# Nanobody design against a Pleosporales GATA-type domain-containing protein

Target, possibly one domain of the full protein: MASESHQHSKEPSNPNASESPFKVTMQYDPQGEWTLHRLESATSFGCGQCNKQKKAKLVATRHGQWDDLCCNGCYGLLLSKGK

Starting nanobody, numbered sequentially like the target: QVQLVESGGGSVQAGGSLRLSCAASGSISSFKAMAWFRQAPGKGREGVAVIKNDGTTYDAVKGRFTISQDNAKNTLYLQMNSLKPEDTAMYYCAANYVFIPDMSPFDPDLYAYWGQGTQVTVSS

Co-folded model of the target and the binder:
């Protein structure tokens, strides 16, 4: 169930973005298809890139969608190869 | 898969010195930041020193510990001088391919890759 959370949307954002299931305190500018988010506290989630369970404050979404998450290690590695 | 392996830990009397090393399986020049953290029993993980790929350093143990790296040897160092019993901890090497400027460089959540640690014990 999506919630009606608008944590940080002062710039043109992805209007098709799904609502976060977590409390987001910061959203960073998109890098390619990825948008990194900082959460209020370390939160458990599964990373769709490395298939490991993570507990972290940083998580990236793909095309603004919260159903396929990426941990900061995979996000950083992807950016280091692609940009 | 980057692997980080610390070495150089051990027992030393107060006032002594140790140099920790962190060997990386991949090139350390690819990381945007590397750091040393420590954790004493029953305490949280604490940032000790950070070095960014542009050479900028951050030091939480003012005047006693110095972080450095040798890209040719693919190794990160921590020079620890004037050691005190409160420096007793497991010391960890950490790294990440990105640096997030609005996070504290000493926030462990900034770092995606970690070694297993090396024990430093300082006796009085």
């Amino acid at each position: 169930m999506a919630s009606e959370s608008h944590q940080h949307s002062k710039e043109p954002s992805n209007p098709n973005a799904s609502e976060s299931p977590f409390k987001v305190t910061m959203q960073y500018d998109p890098q390619g298809e990825w948008t990194l988010h900082r959460l209020e506290s370390a939160t458990s989630f599964g990373c769709g890139q490395c298939n490991k369970q993570k507990k972290a404050k940083l998580v990236a979404t793909r095309h603004g969608q919260w159903d396929d998450l990426c941990c900061n290690g995979c996000y950083g590695l992807l950016l280091s190869k692609g940009k | 898969q980057v692997q980080l392996v610390e070495s150089g830990g051990g027992s030393v009397q107060a006032g002594g010195s140790l140099r920790l090393s962190c060997a990386a399986s991949g090139s350390i020049s690819s990381f945007k930041a590397m750091a040393w953290f420590r954790q004493a029993p029953g305490k949280g993980r604490e940032g000790v020193a950070v070095i960014k790929n542009d050479g900028t350093t951050y030091d939480a143990v003012k005047g006693r510990f110095t972080i450095s790296q040798d890209n040719a040897k693919n190794t990160l160092y921590l020079q620890m001088n004037s050691l005190k019993p409160e420096d007793t901890a497991m010391y960890y090497c950490a790294a990440n391919y990105v640096f997030i400027p609005d996070m504290s460089p000493f926030d462990p959540d900034l770092y995606a890759y970690w070694g297993q640690g090396t024990q430093v014990t300082v006796s009085s």

All structures and outcomes here reflect a model's predictions, not laboratory measurements.

## Y97->S + A112->F + Y113->G

In the binder's CDR3, Y97 lies against the target's helical G76 and L77, A112 meets N72, and Y113 grazes G73 and L77. The variant underperforms the starting design in silico, so the start remains the current lead. No reliable pose emerges. Losing aromatic cover on the helix or crowding N72 could be responsible.

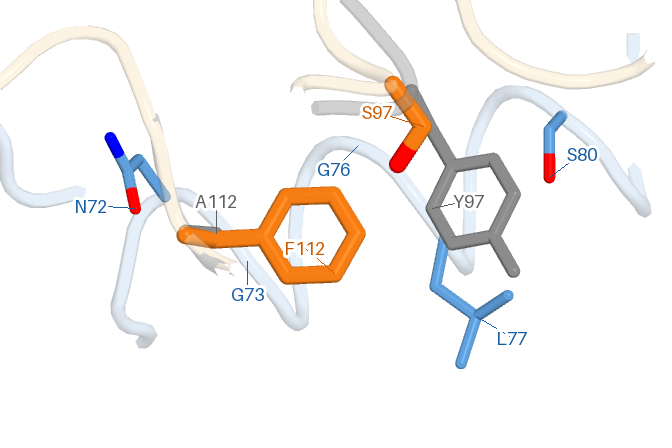
Y97->S and A112->F overlaid on the earlier pose near target N72, G76 and L77, with old side chains gray, new ones orange and target residues blue. Throughout, dashed lines are the polar contacts of just the one model drawn; the text counts only contacts that most of the models share.

## I100->V + D102->Q + D109->E

In CDR3, I100 contacts target strand residues Y28, L36 and L58. D102 hydrogen-bonds to target Y28 and forms a salt bridge with R38, while D109 pairs with K57. Predicted binding is about the same, and the current lead stays. V100 and Q102 retain only Y28, and E109 trades the salt bridge for a hydrogen bond to K57's backbone. These particular salt bridges appear dispensable.

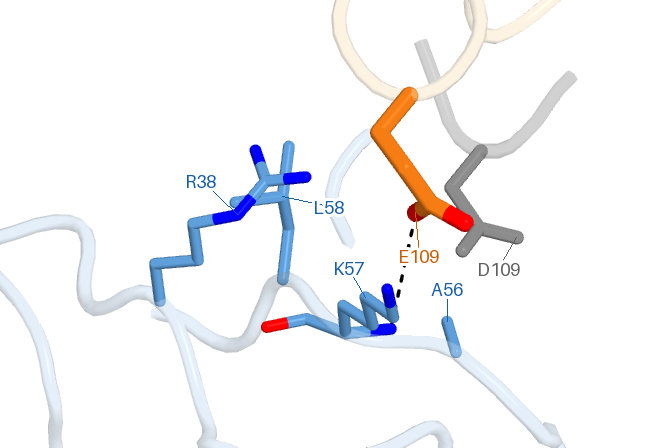
D109->E beside target R38, K57 and L58.

## Y97->V + D102->P + D107->G + L110->V

Binder Y97 covers target G76 and L77, D102 and D107 pair with R38 and K57 respectively, and L110 brushes N72. Predicted binding is weaker, and the model cannot place the binder with confidence. Removing a ring and two acids may cost too much, and proline and glycine could also reshape CDR3.

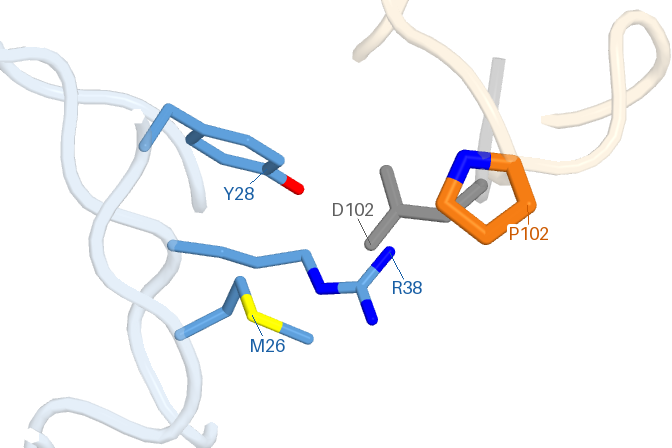
D102->P overlaid on the earlier pose near target Y28 and R38.

## V98->I + M103->I + P108->V + L110->F

Binder V98 touches target G76, M103 rests on R38 and L58, P108 has no stable contact, and L110 brushes N72. This variant outperforms in silico and becomes the current lead. I98 spreads across target Y75, G76 and L79, I103 shifts to Y28, and F110's backbone hydrogen-bonds to N72. V108 stays clear of the target, and D102 loses its hydrogen bond to Y28. Fuller hydrophobic cover of the helix may help, though this variant isolates no edit.

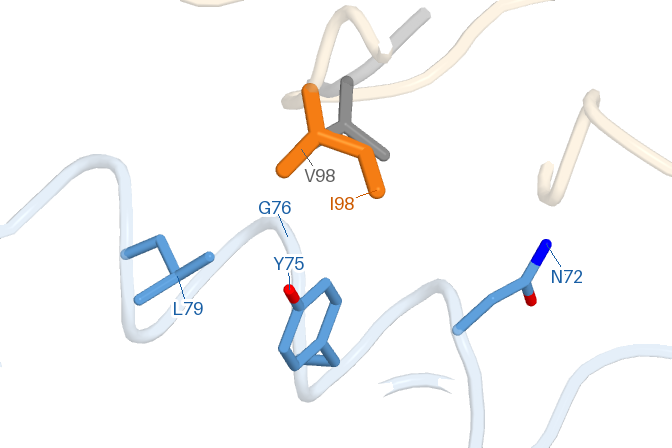
V98->I beside target Y75, G76 and L79.

## N96->S + I100->V + I103->A

Binder N96, in CDR3, skims target N72 and G73, while I100 and I103 both lean on Y28. The smaller side chains give weaker predicted binding. V100 still meets Y28, but S96 and A103 make no lasting contact, and I98 loses target G76 and L79. A few contacts appear elsewhere, apparently too little to offset the thinner packing.

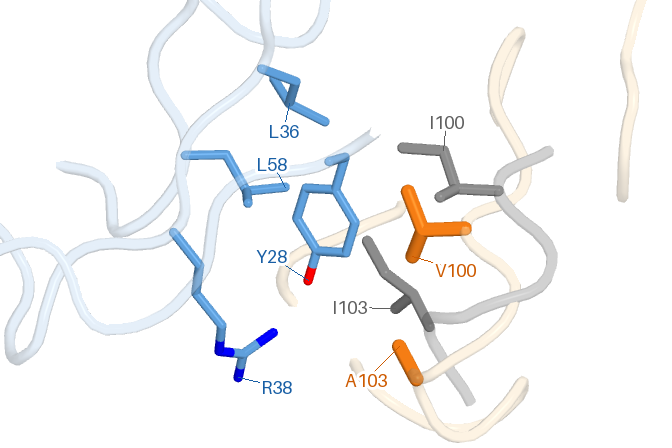
I100->V and I103->A near target Y28, L36, R38 and L58.

## D102->E

In the current lead, binder D102 sits against target Y28. Predicted binding is stronger with glutamate, and the edit carries forward. E102 keeps Y28 but approaches the like-charged target D29, while binder I100 loosens its hold on Y28. The contacts do not explain the gain.

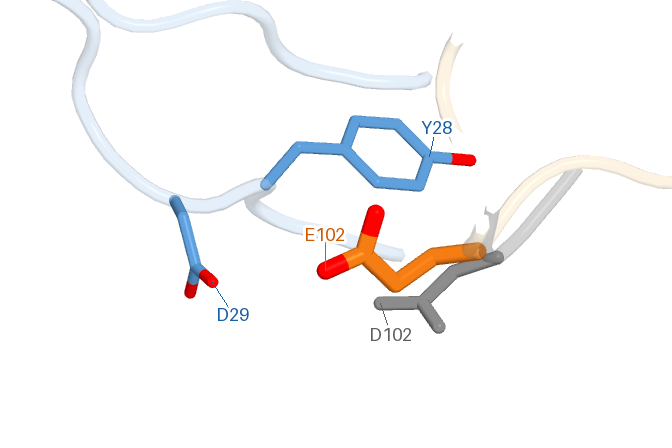
D102->E beside target Y28 and D29.

## N96->G + I100->S + D109->E

Binder N96 grazes target N72 and G76, and I100 lightly touches Y28, L36 and Y75. D109 now pairs with R38 and lies along K57. The variant underperforms by a wide margin in silico and has no dependable pose. E109 appeared earlier without a net loss, so suspicion leans toward the flexible glycine or the polar serine facing a hydrophobic patch.

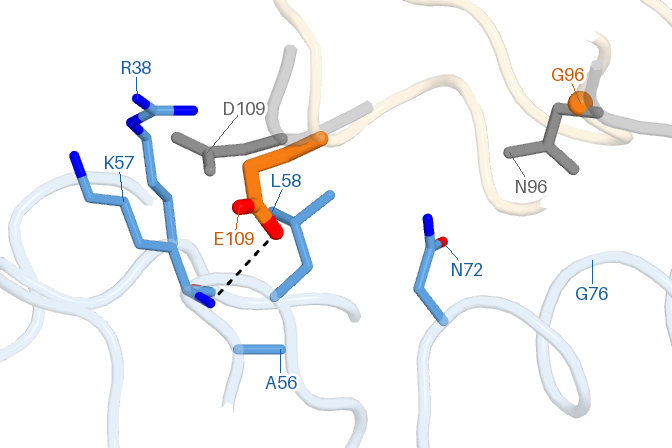
D109->E and N96->G with target R38, K57, L58, N72 and G76.

## Y97->R + D107->F + D109->L + F110->L

Binder Y97 covers target G76 and L77, D107 and D109 both pair with R38, and F110's backbone bonds to N72. Predicted binding is much weaker, with no convincing placement. Stripping both acids from the basic R38/K57 patch is a plausible cause, as is putting a charge against L77.

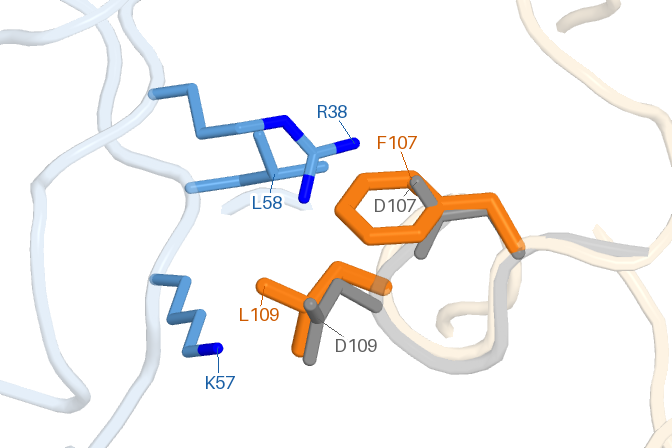
D109->L and D107->F overlaid on the earlier pose near target R38, K57 and L58.

## I103->E + D109->S + Y111->K

Binder I103 contacts target Y28, D109 engages R38 and K57, and Y111 just reaches N72. In silico, this combination falls far below the current lead, and its pose is uncertain. It replaces a hydrophobic contact with a charge and removes a partner of R38, and either could disrupt the interface.

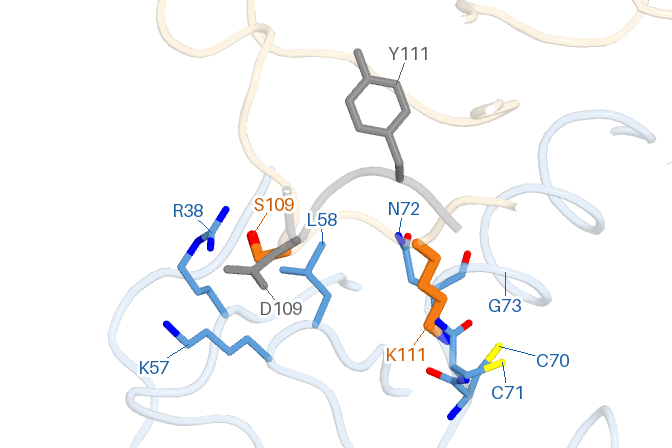
D109->S and Y111->K overlaid on the earlier pose near target R38, K57 and N72.

## K32->Q + I100->V + I103->M + F110->L

Binder K32, in CDR1, has no stable contact. I100 skims target Y28, L36 and Y75, I103 meets Y28, and F110's backbone bonds to N72. Predicted binding weakens sharply. Q32 stays clear, V100 contacts Y28, M103 moves to L58, and L110 keeps the backbone bond, while I98 loses target L79. Rearranged hydrophobic packing may contribute, but these modest shifts hardly explain so large a drop.

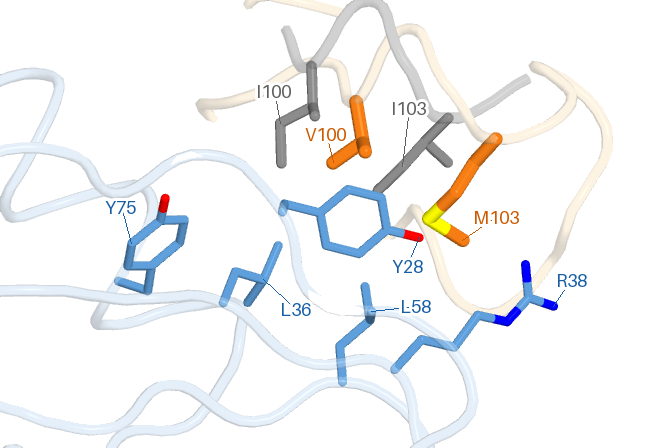
I103->M and I100->V among target Y28, L36, R38, L58 and Y75.

## N96->H

Binder N96 only grazes target N72 and G76. Histidine outperforms it in silico, giving a new current lead. H96 rests against N72 and hydrogen-bonds to it, and binder I98, I100 and I103 gain target S80, L36 and L58 respectively. The larger polar ring probably reaches the helix more easily and may help seat the loop.

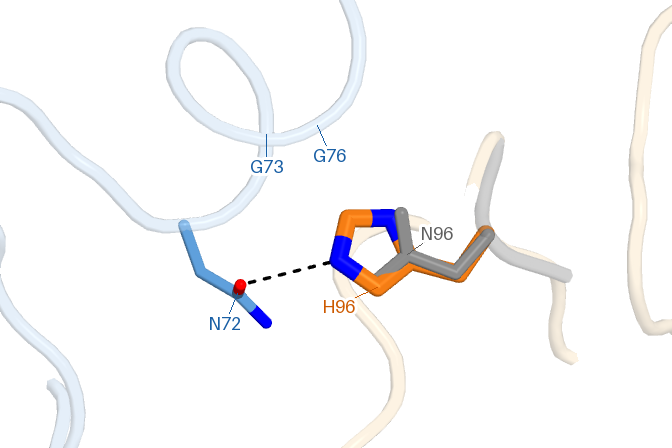
N96->H beside target N72, G73 and G76.

## D107->E

Binder D107 forms a salt bridge with target R38. Lengthening the acid weakens predicted binding. E107 keeps the bridge, so the contacts offer no explanation, though the shorter aspartate may hold the pair with less flexibility.

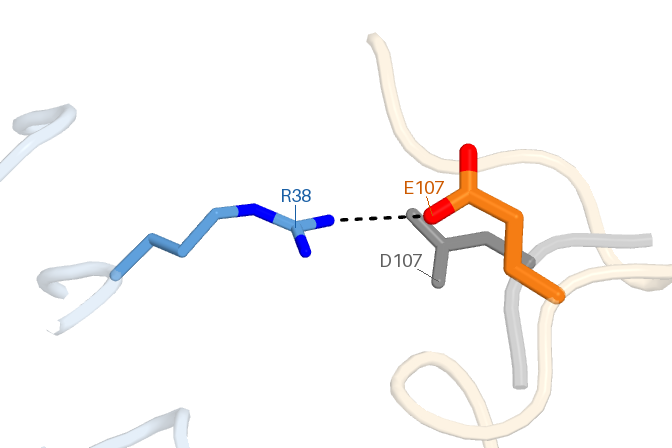
D107->E beside target R38.

## D107->Y

Here tyrosine replaces the same binder aspartate facing target R38. The variant underperforms the current lead in silico. Y107 lies against R38 and hydrogen-bonds to it without a charge pair, and the binder's isoleucines lose target S80, L36 and L58. Together with the glutamate result, this suggests the site prefers a short acid.

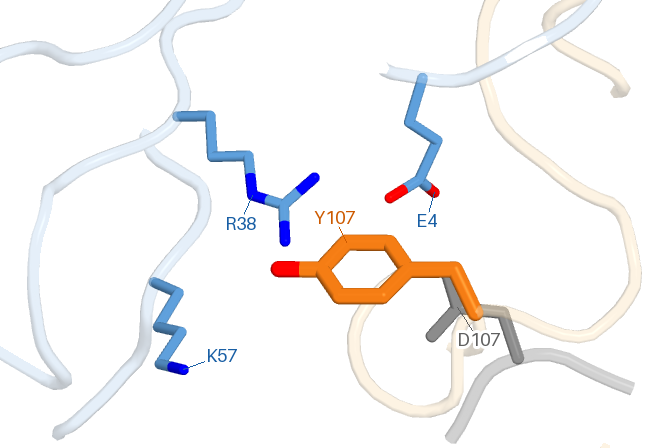
D107->Y with target E4, R38 and K57.

## S30->R + K32->S + F110->L

Binder S30 and K32 in CDR1 make no lasting contact, and F110's backbone bonds to target N72. Predicted binding is stronger, and all three edits carry forward. R30 just reaches target S80 and K81, S32 stays clear, and L110 brushes L58 and N72. Binder Y97 gains S80, I98 trades G76 for N72, and F99's backbone bonds to Q31, while H96 loses N72. The loop seems to resettle, but no single edit can be credited, and L110 also appeared in variants that fared far worse.

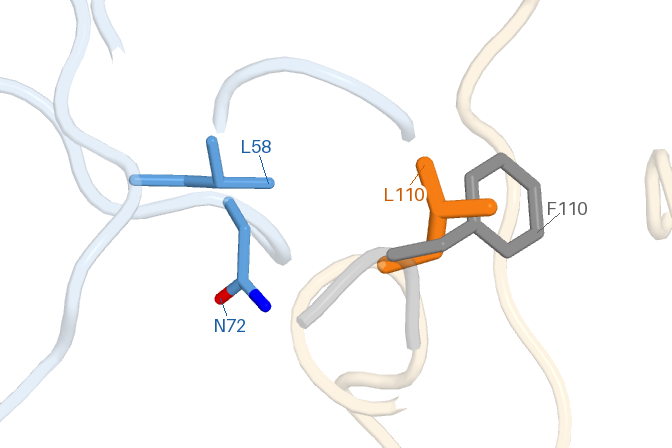
F110->L near target L58 and N72.

## R30->S + F99->G + I103->A

Binder R30 grazes target S80 and K81, F99's backbone bonds to loop residue Q31, and I103 meets Y28. The variant underperforms heavily in silico. None of the replacements holds a target contact. Glycine may loosen CDR3, and alanine at 103 again seems too short to reach Y28.

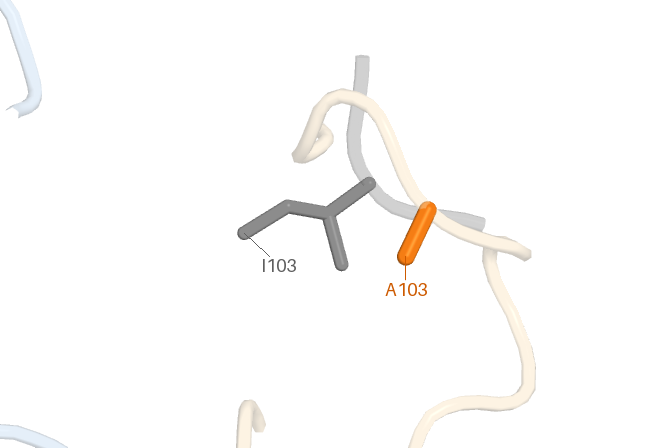
I103->A, with the old binder overlaid on the new pose and no target residue close enough to draw.

## I98->V

Binder I98 lies against target N72 and Y75. Removing one carbon makes predicted binding much weaker. V98 contacts Y75 and G76, and binder H96 and L110 regain hydrogen bonds to N72. However, F99 loses target Q31, I100 loses Y75 and A112 loses N72. Isoleucine's extra bulk likely helps position the loop, which fits the earlier gain that included V98->I.

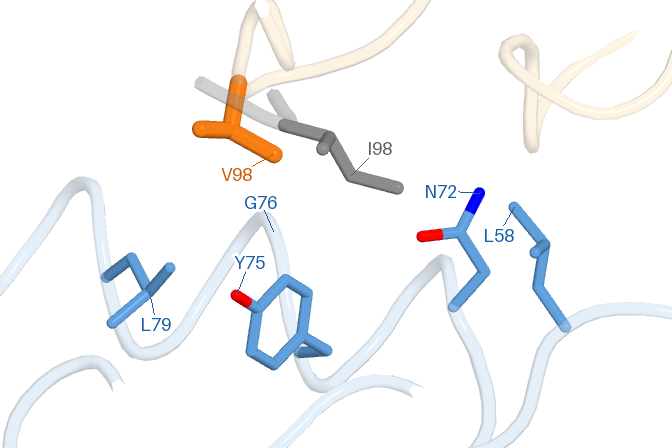
I98->V among target N72, Y75, G76 and L79.

## F99->T

Binder F99 hydrogen-bonds to target Q31 through its backbone. Predicted binding is essentially unchanged, and the current lead keeps phenylalanine. T99 makes the same bond, suggesting that the ring adds little here.

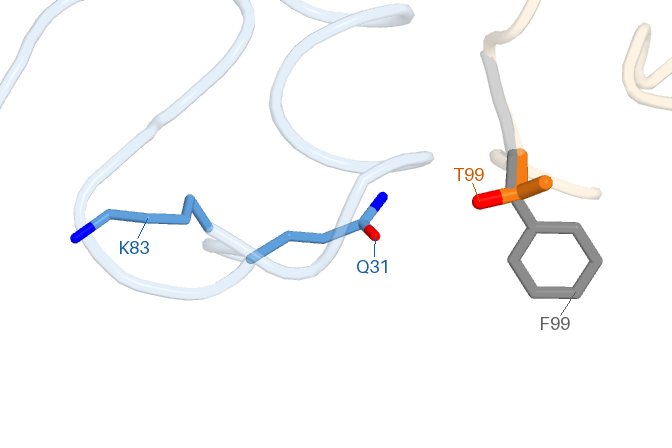
F99->T near target Q31 and K83.

## The resulting design

The best design overall is the variant made by S30->R + K32->S + F110->L. Relative to the start it carries S30->R + K32->S + N96->H + V98->I + D102->E + M103->I + P108->V, with leucine restored at 110. Its predicted binding is far stronger than the start's, and its modelled interface is confident.

Final sequence: QVQLVESGGGSVQAGGSLRLSCAASGSISRFSAMAWFRQAPGKGREGVAVIKNDGTTYDAVKGRFTISQDNAKNTLYLQMNSLKPEDTAMYYCAAHYIFIPEISPFDVDLYAYWGQGTQVTVSS

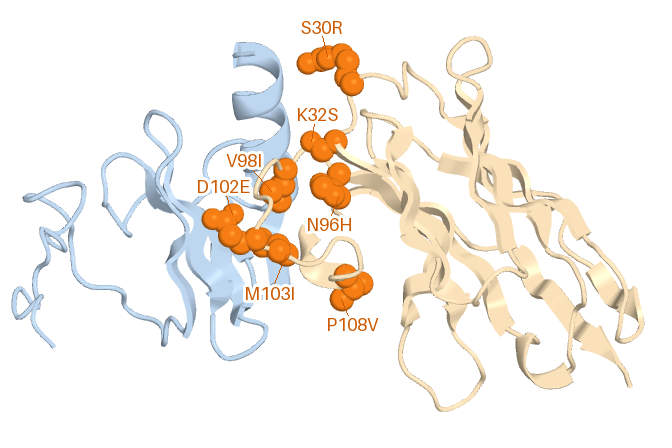
The whole final complex, with the target pale blue, the binder pale orange and side chains that differ from the start as orange spheres.

## What the target favors

The predictions favor a CDR3 that covers both the target's helix and its strands. At the helix, binder I98 against N72 and Y75 has the clearest support, with Y97 over G76, L77 and S80 and a small A112 beside N72. Binder I100 and I103 supply hydrophobic bulk around target Y28, with I100 also reaching L36 and Y75. The target's basic patch suits acids: binder D107 and D109 both pair with R38, and D109 also meets K57, L58 and N72.

Single edits favor histidine over asparagine at binder 96 and glutamate over aspartate at 102, although the final contacts explain neither. Position 99 binds target Q31 through its backbone and accepts threonine.

The predictions argue against valine at 98 and against longer or aromatic replacements for D107. Replacing Y97, shrinking I103 or removing the charge at 109 also looks risky, though that evidence comes only from combined edits.